Mutating a minibinder against the CRISPR protein Csm2

The target was the CRISPR system Cms protein Csm2 from Peptostreptococcaceae.

Target sequence: MSGFNQGGGYNNRQNYSSKSQRSSGQGSYQNEPVFTAEFIGKGFRKEDGKLRTDLLGDEASKIAEQIARDLSASQLRAFYGEVKALESRLSDDGESYDDVFPFVLMLKSKAEYRYRAGKSSKIPKSFRDFIIKSVDEIKRVGNQQAFEDFCLLFEAVVGFVYGINGGK

Starting binder sequence: MIDVNKLTLEELADEVVEYFFKEVKEFAGVGDDPPLEEQEYTREYIRELIKDNGMETFKKILLR

Backbone model:
Amino acid sequence: MSGFNQGGGYNNRQNYSSKSQRSSGQGSYQNEPVFTAEFIGKGFRKEDGKLRTDLLGDEASKIAEQIARDLSASQLRAFYGEVKALESRLSDDGESYDDVFPFVLMLKSKAEYRYRAGKSSKIPKSFRDFIIKSVDEIKRVGNQQAFEDFCLLFEAVVGFVYGINGGK
Amino acid sequence: MIDVNKLTLEELADEVVEYFFKEVKEFAGVGDDPPLEEQEYTREYIRELIKDNGMETFKKILLR
């Protein structure tokens, strides 16, 4: 062994582009700014169909720690408000999940757009990745319950962000 | 008039992109136009979402 092995083997076969890696794409590796959450590998629910015990507690708190510093309160409220509006279409307006689903998918486009927007509108990579990975999990499961699980997770994350920022 | 059920993928993507830009301008509350590069990137991103999830899913955005 004679050197450091860093950055080898990074894959960027994501859809149109590895947007999270494009701007700085150093060494083709994604370690440093990569958002992490247990749901990315474990999903929202256990194999017995119950919600994972730590999803709304420790995991939501760890997600909030990743995003709170660089995400403005107004941007957080705007995205959370959008998610709540979609949930309301299901619960209050009686729309089918099939009708709401394309708008859930469009949350990914909004996160990508805001990440690439001008400075005053830009969201941090960690929050973009939280939205993208959450919607990917919702799509993987493919049902209304997965969307509702995400709504609970996001609500918990919002609460922990407010706790980190002093209840603002 | 062309109805939603007769749109090609390209036409559907154009309509969904138009909807998207109206939404994000209202959402942001700013009057700044997006840079052209961001518009092209967003167009391709939405096009891939439509391919991955099916045109029928995205037609529902236009029918709402």
């Amino acid at each position: 062994m004679s050197g450091f092995n860093q950055g080898g083997g990074y894959n960027n076969r994501q859809n149109y582009s590895s947007k999270s890696q494009r701007s700085s794409g150093q060494g083709s590796y994604q370690n440093e700014p990569v958002f992490t959450a247990e749901f990315i590998g474990k999903g929202f629910r256990k194999e017995d169909g119950k919600l994972r015990t730590d999803l709304l507690g420790d995991e939501a708190s760890k997600i909030a720690e990743q995003i709170a510093r660089d995400l403005s309160a107004s941007q957080l409220r705007a995205f959370y408000g959008e998610v709540k509006a979609l949930e309301s279409r299901l619960s209050d307006d009686g729309e089918s999940y099939d009708d709401v689903f394309p708008f859930v998918l469009m949350l990914k486009s909004k996160a990508e757009y805001r990440y690439r927007a001008g400075k005053s509108s830009k969201i941090p990579k960690s929050f973009r990745d939280f939205i993208i990975k959450s919607v990917d999990e919702i799509k993987r499961v493919g049902n209304q319950q997965a969307f509702e699980d995400f709504c609970l997770l996001f609500e918990a994350v919002v609460g922990f962000v407010y706790g980190i920022n002093g209840g603002k | 008039m062309i109805d939603v059920n007769k749109l090609t993928l390209e036409e559907l993507a154009d309509e969904v992109v138009e909807y998207f830009f109206k939404e994000v301008k209202e959402f942001a509350g700013v009057g700044d136009d997006p840079p052209l590069e961001e518009q092209e990137y967003t167009r391709e991103y939405i096009r891939e979402l439509i391919k991955d999830n099916g045109m029928e899913t995205f037609k529902k955005i236009l029918l709402r």

All structures and binding outcomes here came from computation, and none was measured.

Trial 1 applied A13T/E38V/I61T to the starting binder. A13 had no lasting target contact, E38 formed a salt bridge with target R116, and I61 lay against target P102, F103 and M106. The combination was expected to reduce affinity sharply. The binder shifted, V38 met target Y113 and R116 without a salt bridge, and T61 kept F103 and hydrogen-bonded to target R89. No single mutation could be blamed.

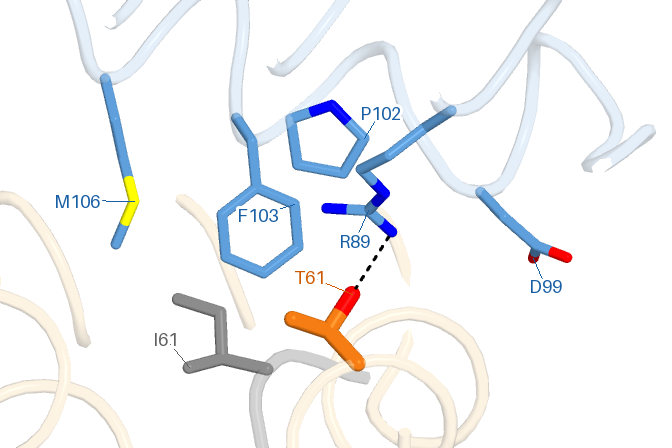
I61T near target R89, P102, F103 and M106, with the old side chain gray, the new one orange and target residues blue. Dashes in these pictures mark polar contacts in a single prediction; some don't hold up in repeat predictions, and the text doesn't count them.

Trial 2, also from the start, paired E38V/I61T with P34E, in a loop where proline had touched target Y113. These mutations were expected to enhance affinity and were carried forward. E34 reached target Y113 and A117, and the binder settled differently, bringing its F20 onto target P102 and F103. The contrast with trial 1 suggested that the longer, more flexible E34 helped, although A13T was also absent.

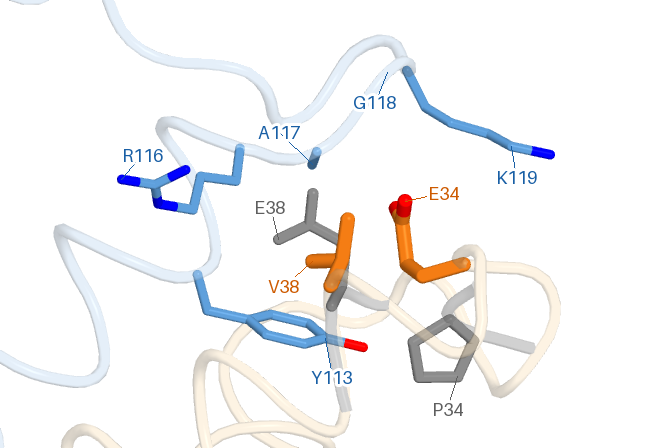
P34E and E38V beside target Y113, R116, A117 and G118.

Trial 3 added Q39D/E44N/M55D to the best design so far. Q39, in the second helix, grazed target Y113, while the other two had no regular contact. A large reduction in affinity was expected. D39 gained a salt bridge to target R116, but the binder moved and its F27 left target F79. The new charge pair apparently could not offset the rearrangement.

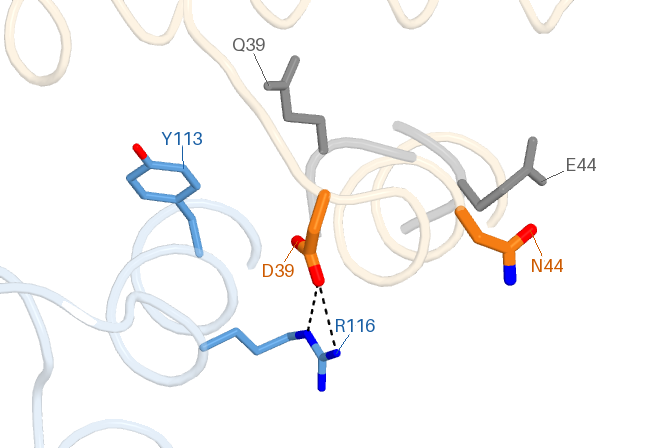
Q39D and E44N with target Y113 and R116.

Trial 4 tested F20R/E23R/I46L. In the first helix, F20 covered target P102, F103 and M106, and E23 touched F103 and paired with target K110. I46 rested against target M106 and S109. Expected affinity fell steeply, and the complex could not be modelled reliably. Arginine probably suited neither the hydrophobic patch under F20 nor the positive charge facing E23.

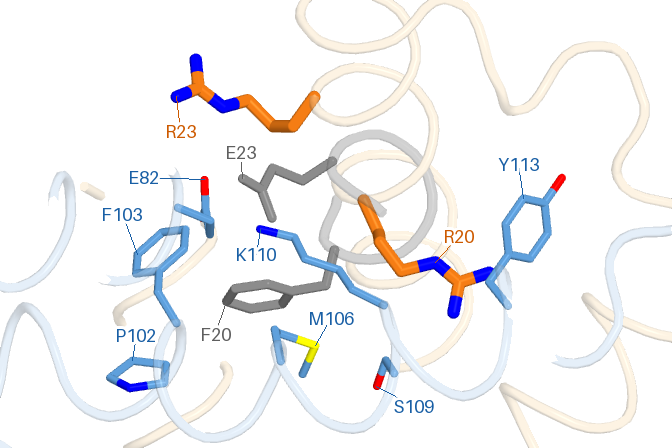
F20R and E23R, overlaid on the earlier pose, near target E82, F103, M106 and K110.

Trial 5 introduced K25R/A28G/D52Q. A28 sat against target Y113, K25 brushed the same ring, and D52 skimmed target K139. The variant was expected to have much lower affinity. R25 lost contact, G28 only grazed target R114, and binder F20 slid off its hydrophobic patch. Glycine may have loosened the first helix while removing a methyl group from Y113.

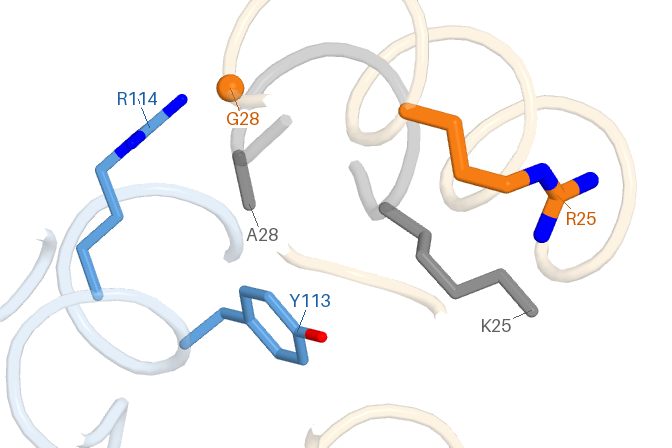
A28G and K25R near target Y113 and R114.

Trial 6 made A28I/Q39V/Y41M. A28 and Q39 bordered target Y113, and Y41 lay along target R116 and hydrogen-bonded to it. This was expected to reduce affinity greatly, and no dependable binding mode emerged. Isoleucine may have been too bulky at position 28, and methionine lacked the ring and hydroxyl of Y41.

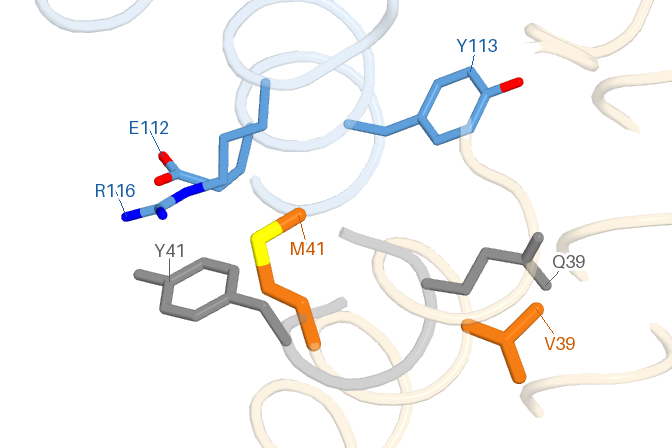
Y41M and Q39V near target E112, Y113 and R116.

Trial 7 combined A13T/N53L/F58L. A13 lay outside the interface, loop residue N53 touched target L105 and hydrogen-bonded to K139, and F58 met target P102, L105 and M106. Enhanced affinity was expected, and this became the best design so far. L53 lay against target F101 and P102, while T13 and L58 made no lasting contact. Binder Y19 also reached target F103, and binder L49 reached M106. Leucine plausibly suited this nonpolar surface better than asparagine, though its effect was not isolated.

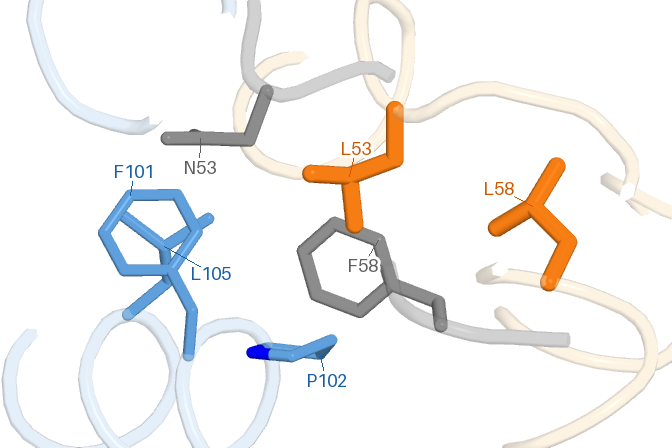
N53L and F58L near target F101, P102 and L105, with the old binder overlaid on the new pose.

Trial 8 tried E23V/G31A/L53V on that design. E23 bridged to target K110, loop residue G31 had no regular contact, and L53 touched target F101 and P102. The set was expected to cut affinity severely, with no credible complex predicted. Valine could not supply the salt bridge at position 23 and may have been too short at 53.

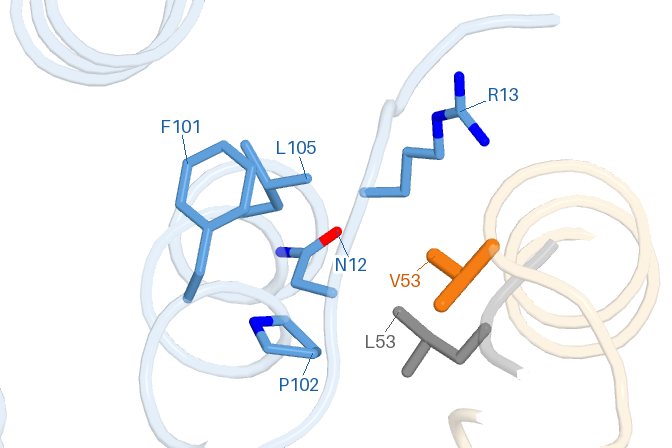
L53V near target F101, P102 and L105.

Trial 9 made L9P/G31K/Q39D, at positions that now had no persistent target contact. Much weaker affinity was expected. The new residues made none either, yet the binder shifted and its F20 left target P102 and F103. Any cause was probably indirect, perhaps a change in the binder's shape.

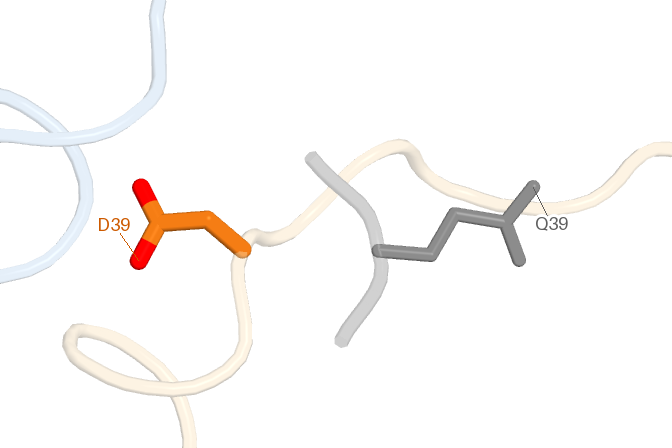
Q39D, with the old binder overlaid on the new pose and no target residue close enough to draw.

Trial 10 tested L9P/D32E/E40D, again away from the contacts. Affinity was expected to stay about the same, and the mutations were not kept. All remained clear of the target, and both acidic swaps preserved charge. L9P therefore seemed unlikely to explain trial 9 alone.

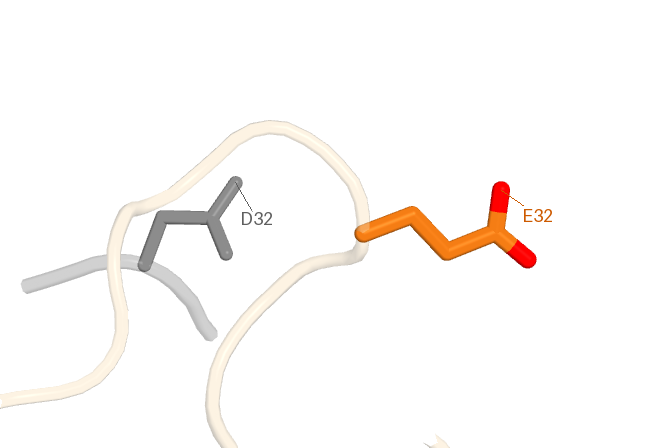
D32E, with the old binder overlaid on the new pose and no target residue within drawing range.

Trial 11 brought together E15Y/G31K/Q39D, where none of the old residues regularly met the target. The expected reduction in affinity was large, and the binder could not be placed with confidence. The contacts offered no explanation, but G31K/Q39D was shared with trial 9.

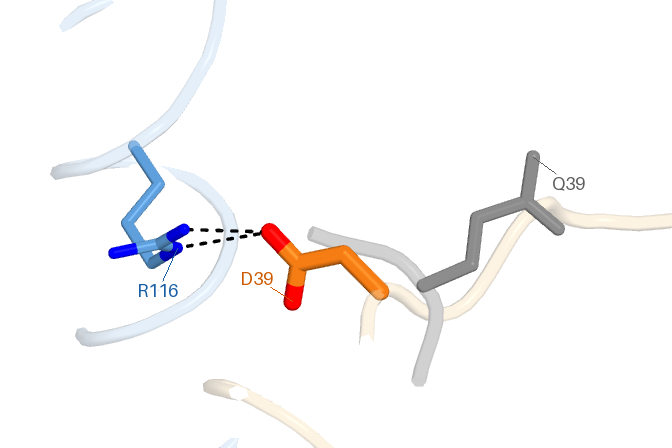
Q39D with target R116.

Trial 12 used E26A/D32E/Q39D, also at positions without lasting contacts. Affinity was expected to drop markedly, and the binding mode was uncertain. D32E had been tolerated, so suspicion fell on E26A or the recurring Q39D. Aspartate's poor helix propensity was one possible reason.

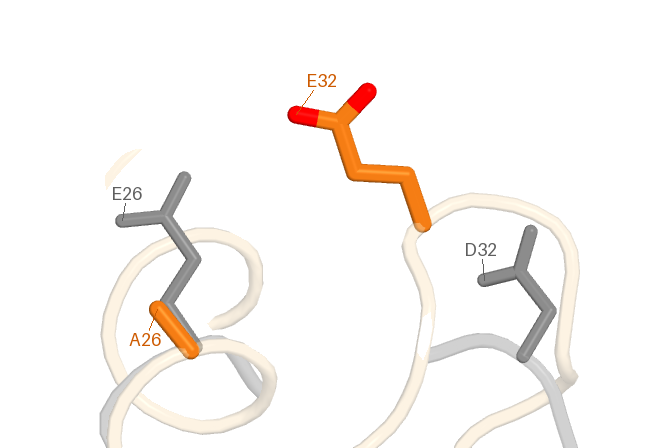
D32E and E26A, overlaid on the earlier pose, with no target residue near enough to draw.

Trial 13 introduced Y19V/I46Q/K51Y. Y19 touched target F103, I46 met target M106 and S109, and K51 was free of the target. These changes were expected to reduce affinity heavily and gave no trustworthy complex. Losing an aromatic ring and placing a polar amide against M106 may both have weakened the hydrophobic interface.

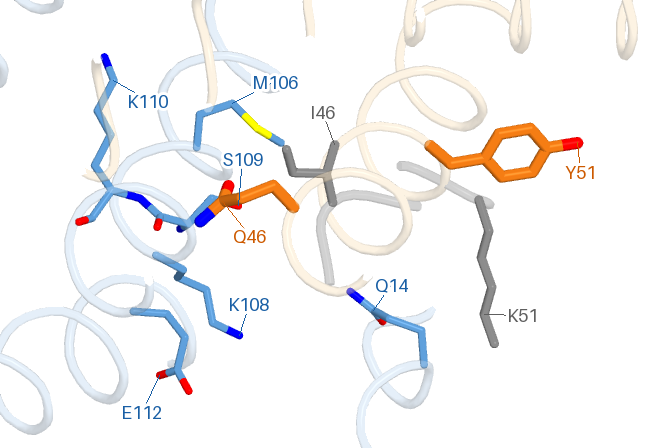
I46Q and K51Y, overlaid on the earlier pose, near target M106, K108 and S109.

Trial 14 made E34Y/K51E/R64T. E34 touched target Y113 and A117 and hydrogen-bonded to the backbone of G118, while K51 had no partner. The terminal R64 lay against target R89 and F103 and paired with E95. A steep loss of affinity was expected, with the binder's placement unresolved. Removing polar anchors at both ends of the site was a plausible cause.

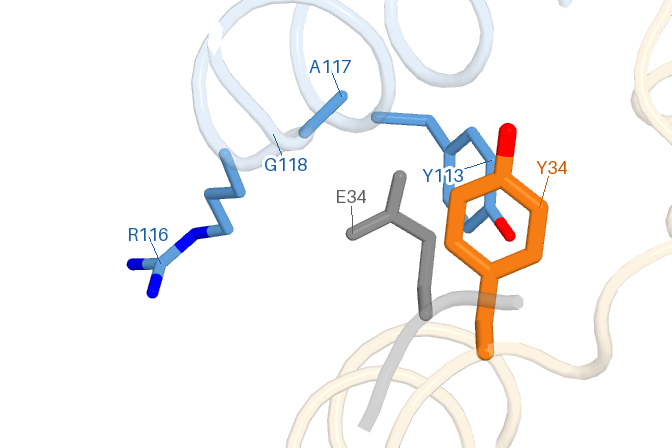
E34Y, overlaid on the earlier pose, near target Y113, R116, A117 and G118.

Trial 15 tested K25R/F27K/D52E. K25 touched target Y113, and D52 had no regular contact. F27 nestled among target A78, F79, E82, K110 and R114, with a backbone hydrogen bond to R114. Far lower affinity was expected, and no convincing complex formed in the model. Lysine probably could not fill the ring's place, and it added positive charge near K110 and R114.

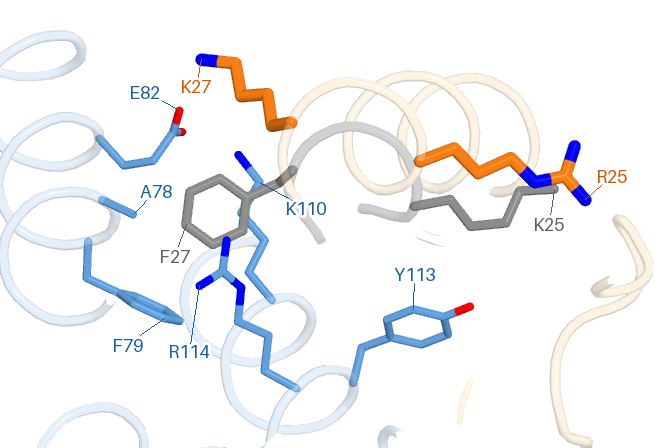
F27K and K25R, overlaid on the earlier pose, near target A78, F79, E82, K110, Y113 and R114.

Trial 16 applied V38W/E48L/K51Y to the second helix, where V38 touched target Y113 and the others stayed clear. The variant was expected to reduce affinity substantially, and its pose was unreliable. Tryptophan may have been too large for a spot that had accommodated glutamate and valine.

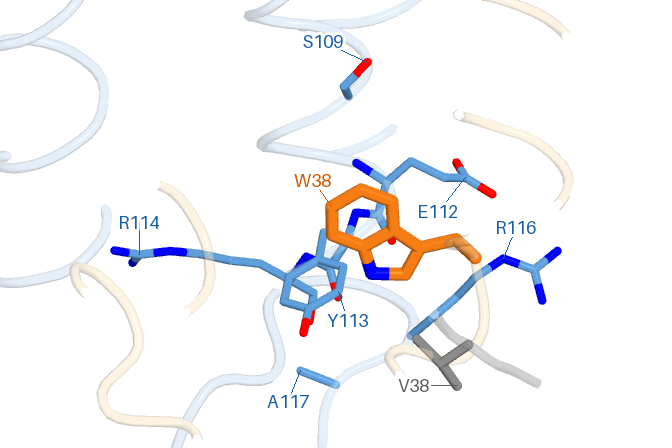
V38W, overlaid on the earlier pose, near target E112, Y113, R116 and A117.

Trial 17 combined L49A/D52N/R64M. L49 rested against target M106 and K108, D52 had no partner, and R64 bridged to target E95 beside R89 and F103. Reduced affinity was expected, though less drastically than in the preceding trial. A49 only skimmed the target, and M64 kept just F103. Lost packing and the missing salt bridge likely outweighed any relief of repulsion from R89.

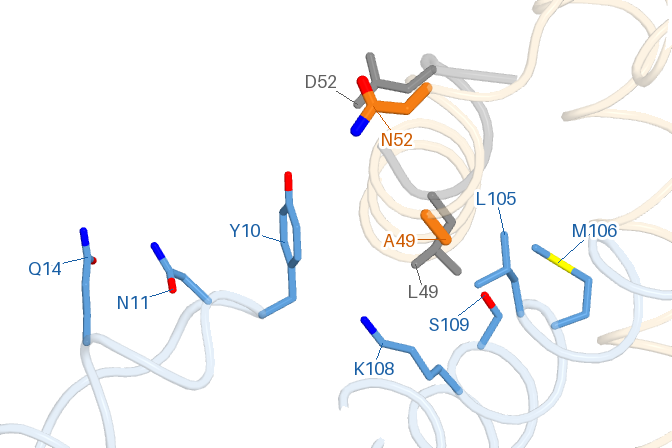
L49A and D52N near target L105, M106, K108 and S109.

Trial 18 made E23W/E48K/K51R. Of these, only E23 engaged the target, touching F103 and pairing with K110. Affinity was expected to fall a long way. W23 spread over target F103, M106 and K110 and formed a backbone hydrogen bond to K110, but the salt bridge was gone. The binder also shifted, and its F27 lost the hydrogen bond to target R114. Extra bulk seemed a poor substitute for the charge pair.

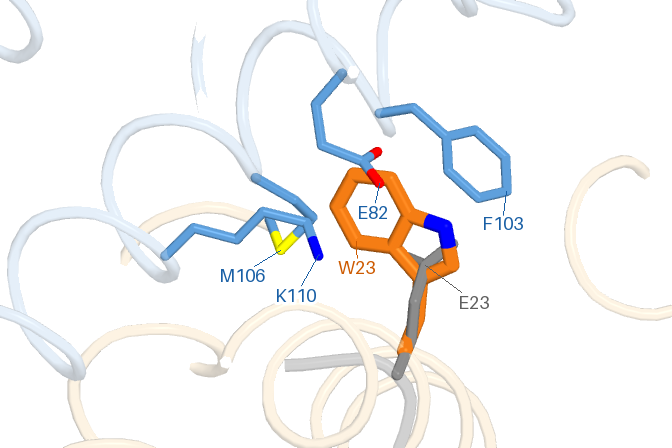
E23W among target E82, F103, M106 and K110.

The best design overall came from trial 7 and carried A13T/P34E/E38V/N53L/F58L/I61T. It was expected to have much higher affinity than the start, and its interface was predicted with confidence.

Final binder sequence: MIDVNKLTLEELTDEVVEYFFKEVKEFAGVGDDEPLEVQEYTREYIRELIKDLGMETLKKTLLR

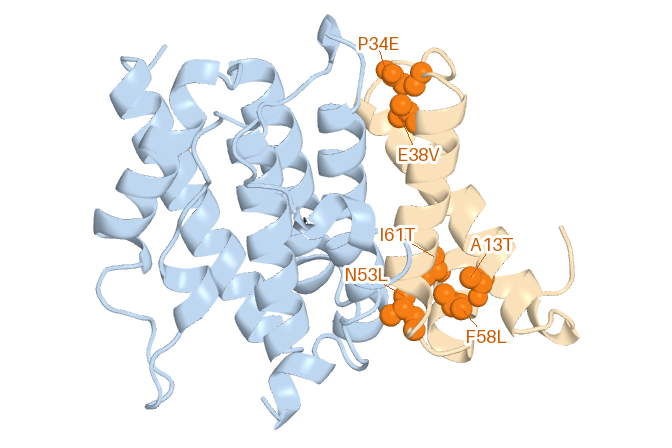
The final complex, with the target pale blue, the binder pale orange and the side chains changed from the start as orange spheres.

The predictions favored nonpolar cover over target F101, P102, F103 and M106, supplied by the binder's aromatic Y19 and F20 and aliphatic I46, L49 and L53. They also favored an aromatic F27 beside target F79, and compact side chains at binder positions 28 and 38 against target Y113, alongside F21 and V24. Binder Y41 and Y45 covered the target stretch from K108 to R116. The favored polar anchors were binder E23 to target K110, E34 to the G118 backbone and R64 to E95.

The predictions disfavored charged or polar replacements in the hydrophobic contacts, shorter side chains at binder positions 49 and 53, and bulky ones at 28 and 38. Every variant that replaced E23 or G31, or introduced Q39D, was expected to bind far more weakly. Because mutations always came in groups, these preferences remained inferences for any single position.